# Nanobody variants against a CENP-V/GFA domain protein

The target is a CENP-V/GFA domain-containing protein from Cystobacterineae.

Target sequence: MPEKNDVIRTATCACGQVELEGRGPPIIHVECFCDDCQEGGRRIEALPNAPSPRGPLGGTDFLLYRKDRLRVSRGESLLSGFKLKDASETRRLVATCCNSGMFMDMGPGPHWYSVYGNRFTGELPPLELRTCTRFKPAGVELPKDVPNHPSFLSVRFMTKLFLAWIPMLLKR

Starting nanobody, numbered sequentially: QLQLVESGGGLVQAGGSMRLSCAASGSISGYMMGWHRQAPGKQRELVAAIFQDVAAYDDSVKGRFTISRDNTKNTVYLQMNSLKVEDTAVYYCARASPLRSDFDYWGQGTQVTVSS

Predicted complex (target, then binder):
Amino acid sequence: MPEKNDVIRTATCACGQVELEGRGPPIIHVECFCDDCQEGGRRIEALPNAPSPRGPLGGTDFLLYRKDRLRVSRGESLLSGFKLKDASETRRLVATCCNSGMFMDMGPGPHWYSVYGNRFTGELPPLELRTCTRFKPAGVELPKDVPNHPSFLSVRFMTKLFLAWIPMLLKR
Amino acid sequence: QLQLVESGGGLVQAGGSMRLSCAASGSISGYMMGWHRQAPGKQRELVAAIFQDVAAYDDSVKGRFTISRDNTKNTVYLQMNSLKVEDTAVYYCARASPLRSDFDYWGQGTQVTVSS
């Protein structure tokens, strides 16, 4: 059933001072196991009292939103970003009030933000796939509920990114 | 160093048809491909794009243009029907990755001129 473009989903930091609003359906709901998300998770988890951005399987749950469909509705001044490496374009935005990881901004090129799924307060669209599962924690068995892709690039994921990007280019 | 070479352009009367081809020097499988056009004095604009078998079109060409691809020939096509004078432009083939949201390889273009 297609979701209306005016449905609002809200993601909040643990203490409630930072809020994000996502308008309409996300591009995709994914769980990522890549090396960068494992390191990003560890660095956030090392912050005082930080809730973990990772789930029980050791992956990081994301809802991807077009940049024009996600806004900081409250507490923007409390967000601070970090990079895993100085050369990286990707910043992980943390709500400094409670050290909740909120979303990733991969720089000016990509047309979306990746929002940490466990910060949303309501019902989410279903998980669609897991990516980079070759990097899952040792001893973890993944459910067979959705496709588990060992690497990052899959046709389904890329098609979702394509379908979200092209309308942004065609608006005149 | 991927290279894209467009062909098939030329002069055509309004209402006519024309097929553009874009030959790639390497595999285009797994990439987004697009046709852009640039009319004199105007900015280059996306006309049609394709990823796998999913295509998208600018409203000005929807129903008249069809983008397609043949991965075995590393070739992308633009079938243009019911051509109008305002379709006159240089047409460029381009490749993109959705992960970077950017067209990173461009052909040199082929001229399409639609006469009334």
């Amino acid at each position: 059933m297609p979701e209306k473009n005016d449905v609002i989903r809200t993601a909040t930091c643990a203490c409630g001072q930072v809020e994000l609003e996502g308008r309409g359906p996300p591009i995709i709901h994914v769980e990522c196991f890549c090396d960068d998300c494992q390191e990003g998770g560890r660095r956030i988890e090392a912050l005082p009292n930080a809730p973990s951005p990772r789930g029980p399987l050791g992956g990081t749950d994301f809802l991807l939103y077009r940049k024009d469909r996600l806004r900081v509705s409250r507490g923007e001044s409390l967000l601070s970003g970090f990079k895993l490496k100085d050369a990286s374009e990707t910043r992980r935005l943390v709500a400094t009030c409670c050290n909740s990881g909120m979303f990733m901004d991969m720089g000016p090129g990509p047309h979306w933000y990746s929002v940490y799924g466990n910060r949303f307060t309501g019902e989410l669209p279903p998980l669609e796939l897991r990516t980079c599962t070759r990097f899952k924690p040792a001893g973890v068995e993944l459910p067979k509920d959705v496709p588990n892709h060992p690497s990052f690039l899959s046709v389904r994921f890329m098609t979702k990114l394509f379908l979200a990007w092209i309308p942004m280019l065609l608006k005149r | 160093q991927l290279q894209l070479v467009e062909s098939g352009g030329g002069l055509v009367q309004a209402g006519g048809s024309m097929r553009l081809s874009c030959a790639a020097s390497g595999s285009i499988s797994g990439y987004m491909m697009g046709w852009h056009r640039q009319a004199p004095g105007k900015q280059r604009e996306l006309v049609a794009a394709i990823f796998q078998d999913v295509a998208a079109y600018d409203d000005s060409v929807k129903g008249r243009f069809t983008i397609s691809r043949d991965n075995t020939k590393n070739t992308v096509y633009l079938q243009m029907n019911s051509l109008k004078v305002e379709d006159t432009a240089v047409y460029y083939c381009a490749r993109a990755s959705p992960l970077r949201s950017d067209f990173d390889y461009w052909g040199q273009g082929t001229q399409v001129t639609v006469s009334s």

All structures and outcomes here are predictions, with no measurements behind them.

## Round 1: V54D and L99F

If we introduce V54D and L99F, we see much looser predicted binding. In the binder's CDR2, Val54 touches target Phe162 and Leu163, whereas Asp54 keeps only Leu163. In CDR3, Phe99 trades target Phe152 and Leu153 for Phe157 and Leu161. A charge against hydrophobic side chains is probably costly, but either mutation could be responsible.

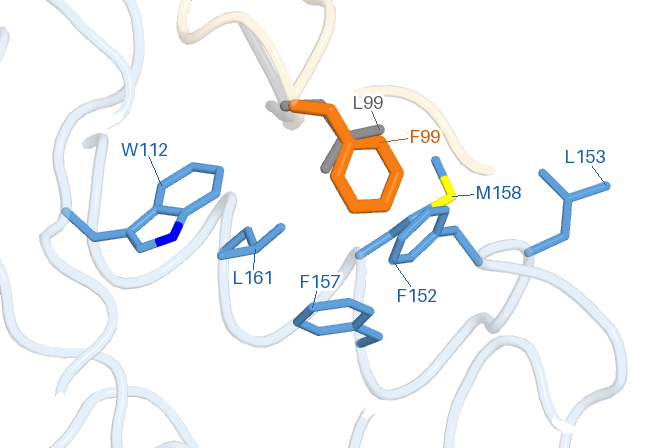
L99F near target Phe152, Leu153, Phe157 and Leu161, with the old side chain gray, the new one orange and target residues blue. Throughout, dashed lines are the polar contacts of just the one model drawn; the text counts only contacts that most of the models share.

## Round 2: R100Y and S101N

Here we examine R100Y with S101N, and predicted binding is greatly diminished. Binder Arg100 only grazes the target, but Ser101 rests against target Pro110, His111 and Trp165 and hydrogen-bonds to His111, including its backbone. Disturbing the serine is the likelier cause, although the variant cannot be placed reliably enough to tell.

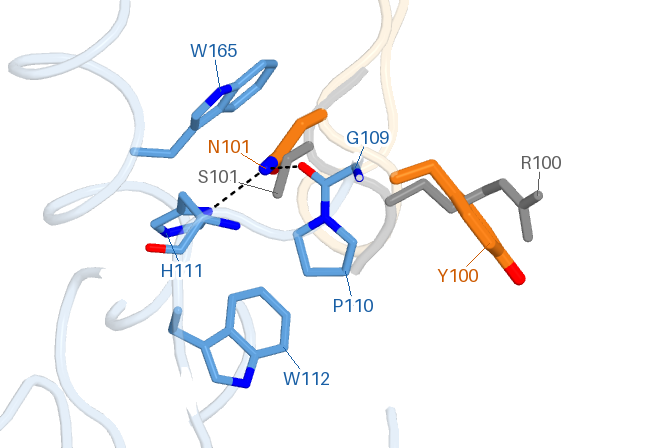
R100Y and S101N beside target Pro110, His111 and Trp165.

## Round 3: Y57W and D58Y

I'd call Y57W with D58Y a loser for predicted binding. Both CDR2 positions keep their relationship to target Leu170, with 57 brushing it and 58 lying against it. Elsewhere, binder Ala49 loses target Ile166 and binder Leu99 loses target Phe152, so the larger rings may shift the fit.

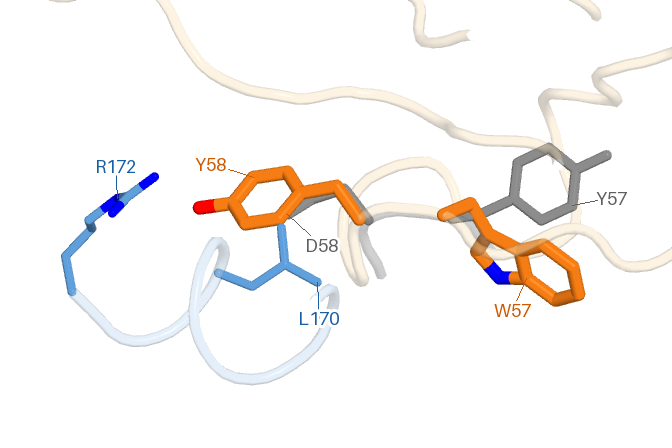
Y57W and D58Y with target Leu170 and Arg172.

## Round 4: I50Y

Variant I50Y is modelled as a severely compromised binder. Ile50 in CDR2 hardly reaches target Phe162, and tyrosine finds no stable contact. The damage seems indirect: binder Leu46, Ala49 and Asp58 lose target Ile166, Phe162 and Leu170, respectively.

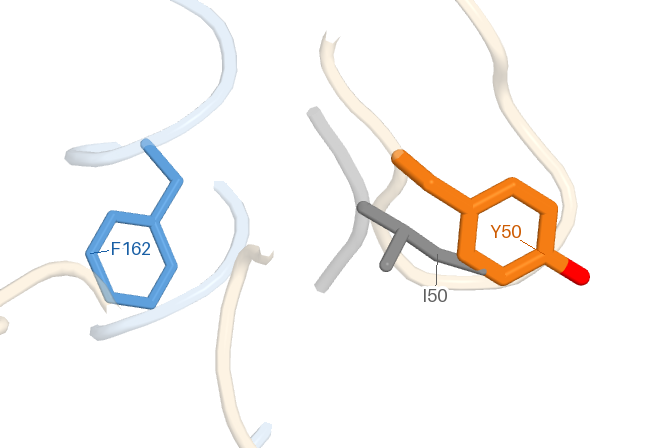
I50Y near target Phe162.

## Round 5: S101H

With S101H alone, affinity is expected to decrease sharply. The variant has no dependable bound position. A histidine ring probably cannot fit where the binder's small serine sits, between target His111 and Trp165.

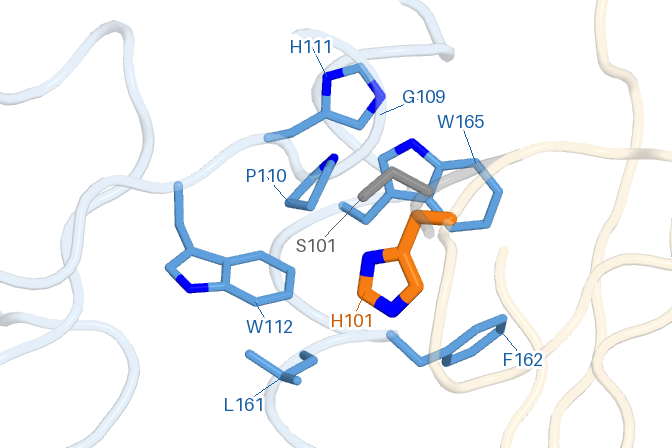
S101H among target Pro110, His111, Trp112 and Trp165.

## Round 6: A49E

For the A49E variant, the interface is predicted to bind far worse. Ala49 in CDR2 lies against Phe162 and Ile166 on a target helix, and with glutamate no convincing complex emerges. Both length and charge probably suit this hydrophobic spot poorly.

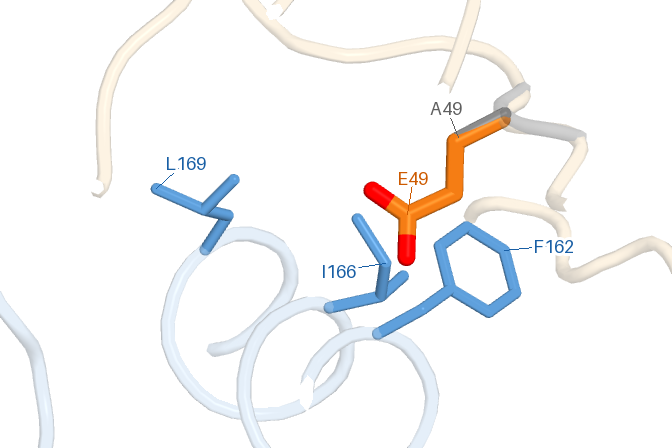
A49E, laid onto the earlier design's pose, with target Phe162, Ile166 and Leu169.

## Round 7: V54K and P98N

If we introduce V54K and P98N, modelled binding loosens. Binder Lys54 keeps target Leu163 but exchanges Phe162 for Thr159, while binder Asn98 keeps target Met158 but loses Leu161. Both mutations put polar groups on a largely nonpolar surface, which may explain the loss, though their shares cannot be separated.

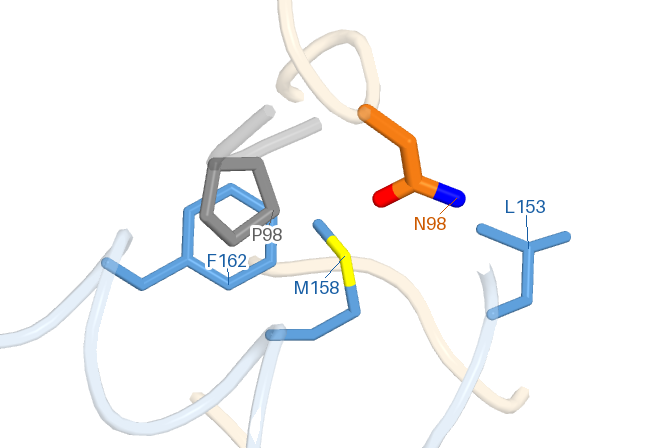
P98N, with the old binder laid onto the new pose, near target Leu153, Met158 and Phe162.

## Round 8: S97D

Here we examine S97D, and predicted binding is essentially unaffected. Ser97 in CDR3 skims target Met158 and Trp165, and aspartate skims only Met158. A charge seems tolerable where contact is so light. The starting design remains the running best.

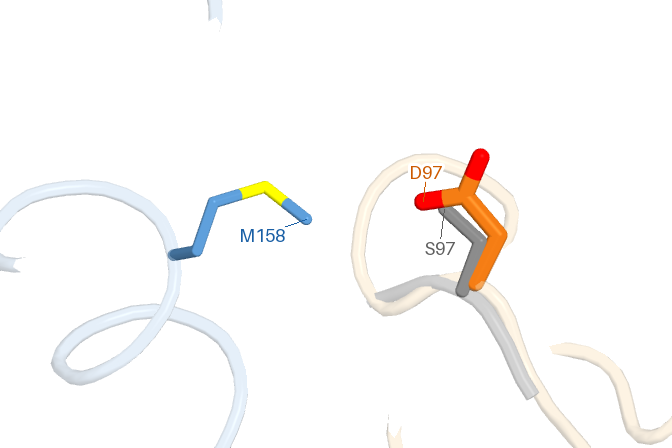
S97D beside target Met158.

## Round 9: A49Y

I'd call A49Y a heavy loser for predicted binding. Binder Ala49 fits against target Phe162 and Ile166, but the tyrosine variant cannot be positioned with confidence. Since neutral tyrosine fails as glutamate does, limited space is a plausible common cause.

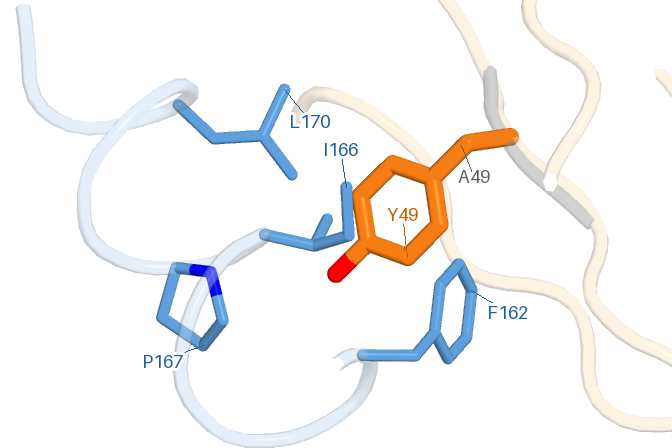
A49Y, laid onto the earlier design's pose, with target Phe162, Ile166 and Leu170.

## Round 10: M32V

Variant M32V is modelled as an improved binder and becomes the running best. Met32 in CDR1 touches target Phe162, Trp165 and Ile166, while valine keeps just the two aromatic residues. Losing a contact does not itself explain a gain, but a shorter, less flexible hydrophobic side chain may fit more easily against these rings.

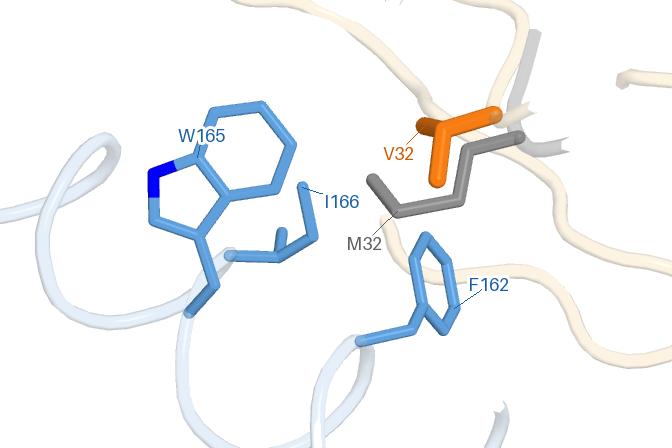
M32V with target Phe162, Trp165 and Ile166.

## Round 11: S101E

With S101E, affinity is expected to decrease. Glutamate retains the serine's partners, still hydrogen-bonds to target His111 and even adds target Trp112, although binder Ala56 loses target Ile166. The local contacts do not explain the decline. Confining a larger, charged group may cost more than it returns.

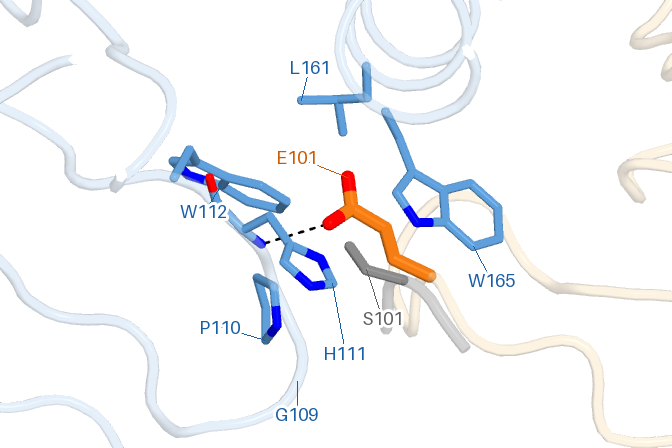
S101E among target Pro110, His111, Trp112 and Trp165.

## Round 12: S29T

For the S29T variant, computed binding is about the same. Neither serine nor threonine at this CDR1 position makes lasting contact with the target, so the extra methyl group presumably has little to act on. The mutation is not kept.

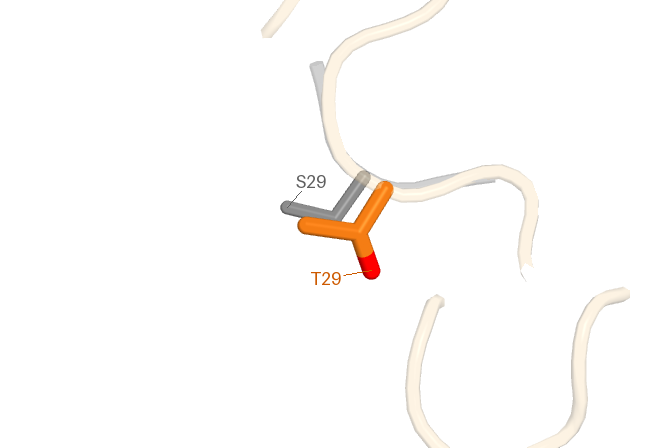
S29T, with no target residue close enough to be drawn.

## Round 13: V32D and F51Y

If we introduce V32D and F51Y, predicted binding becomes far looser. Binder Val32 meets target Phe162 and Trp165, and binder Phe51 meets target Met158, Thr159 and Phe162. The variant yields no trustworthy arrangement. Aspartate against aromatic rings is the stronger suspect, but the new hydroxyl at 51 could also contribute.

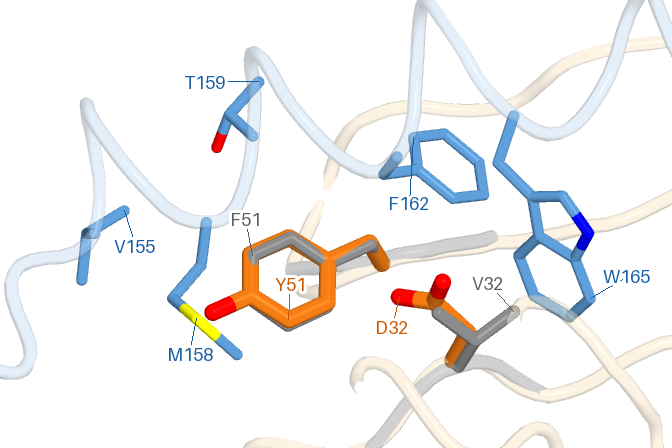
V32D and F51Y, laid onto the earlier design's pose, with target Met158, Thr159, Phe162 and Trp165.

## Round 14: V32A

Here we examine V32A. Predicted binding is enhanced, making this the running best. Alanine keeps target Phe162 and gives up Trp165. Meanwhile, binder Pro98 picks up target Leu161 and Phe162, and binder Val54 loses Phe162. The progression from methionine through valine to alanine suggests that a small nonpolar residue here lets CDR3 settle against the helix.

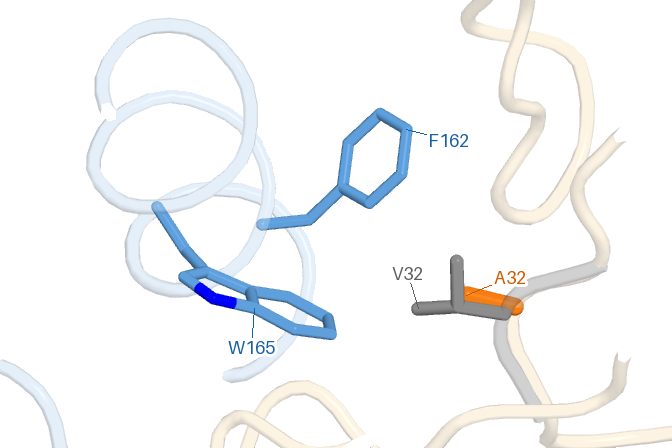
V32A beside target Phe162 and Trp165.

## Round 15: P98L and D102S

I'd call P98L with D102S a winner for predicted binding, and both mutations join the running best. Binder Leu98 keeps target Met158 and Phe162 and swaps Leu161 for Trp165, while binder Val54 regains Phe162. Binder position 102 only brushes Trp165, before and after. Leucine may cover the hydrophobic surface better, or removing a nearby charge may help, but neither change is tested alone.

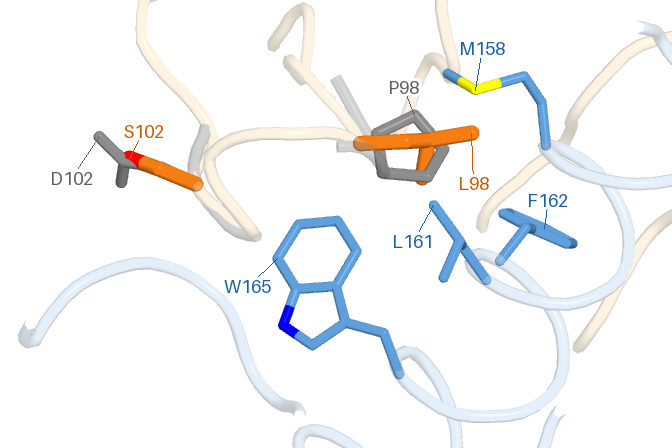
P98L and D102S with target Met158, Leu161, Phe162 and Trp165.

## Round 16: R100A and S101Y

The variant with R100A and S101Y is modelled as a badly compromised binder and is set aside. Binder position 100 remains peripheral. Tyr101 reaches target Trp112 but loses Pro110 and the hydrogen bonds to His111, and binder Phe103 loses target Leu169. The earlier single mutations at 101 point to the tyrosine, without excluding a cost from R100A.

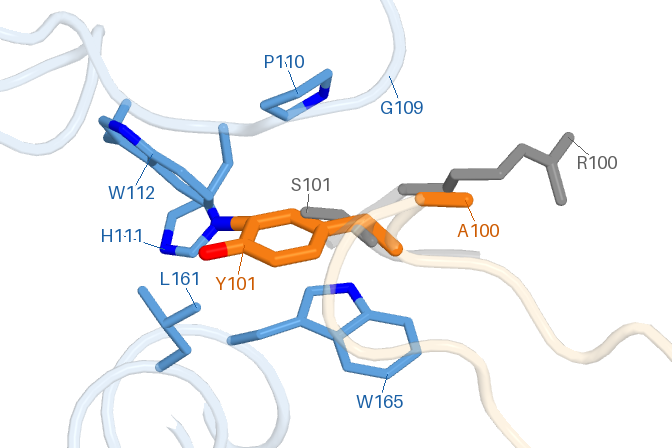
R100A and S101Y near target Gly109, Pro110, His111, Trp112 and Trp165.

## What this target wants

The best design comes from round 15. It carries M32A, P98L and D102S relative to the start and is predicted to bind far better, with a confidently modelled interface.

Final sequence: QLQLVESGGGLVQAGGSMRLSCAASGSISGYAMGWHRQAPGKQRELVAAIFQDVAAYDDSVKGRFTISRDNTKNTVYLQMNSLKVEDTAVYYCARASLLRSSFDYWGQGTQVTVSS

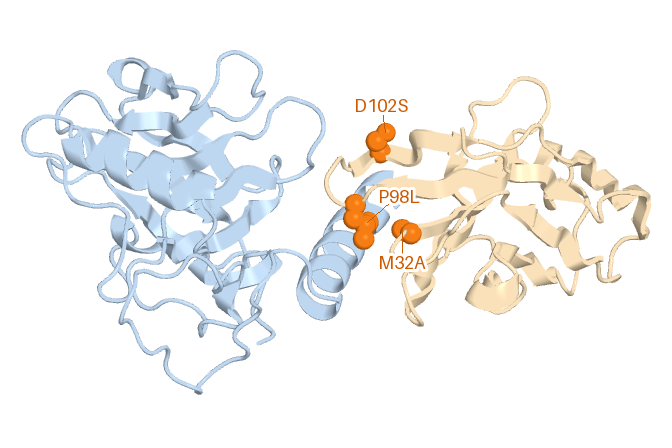
The final complex, with the target pale blue, the binder pale orange and the side chains changed by M32A, P98L and D102S as orange spheres.

The predictions favor hydrophobic coverage of the target's helical surface around Met158, Phe162, Trp165 and Ile166. The binder supplies this through aromatic Phe51 and Phe103 and aliphatic Leu46, Val54, Ala96, Leu98 and Leu99, with Leu98 supported only in combination with Ser102. Binder positions 32 and 49, both facing target Phe162, do best with alanine among the residues tried. At binder position 101, the predictions favor serine, small and hydrogen-bonded to His111 in the target's loop.

They disfavor bulk at binder positions 49 and 101, tyrosine at 50, the paired large rings at 57 and 58, and variants that bring charge onto the hydrophobic surface at 32, 49 or 54. Close fit appears to matter more than reach, since a smaller side chain can improve predicted binding while touching less of the target.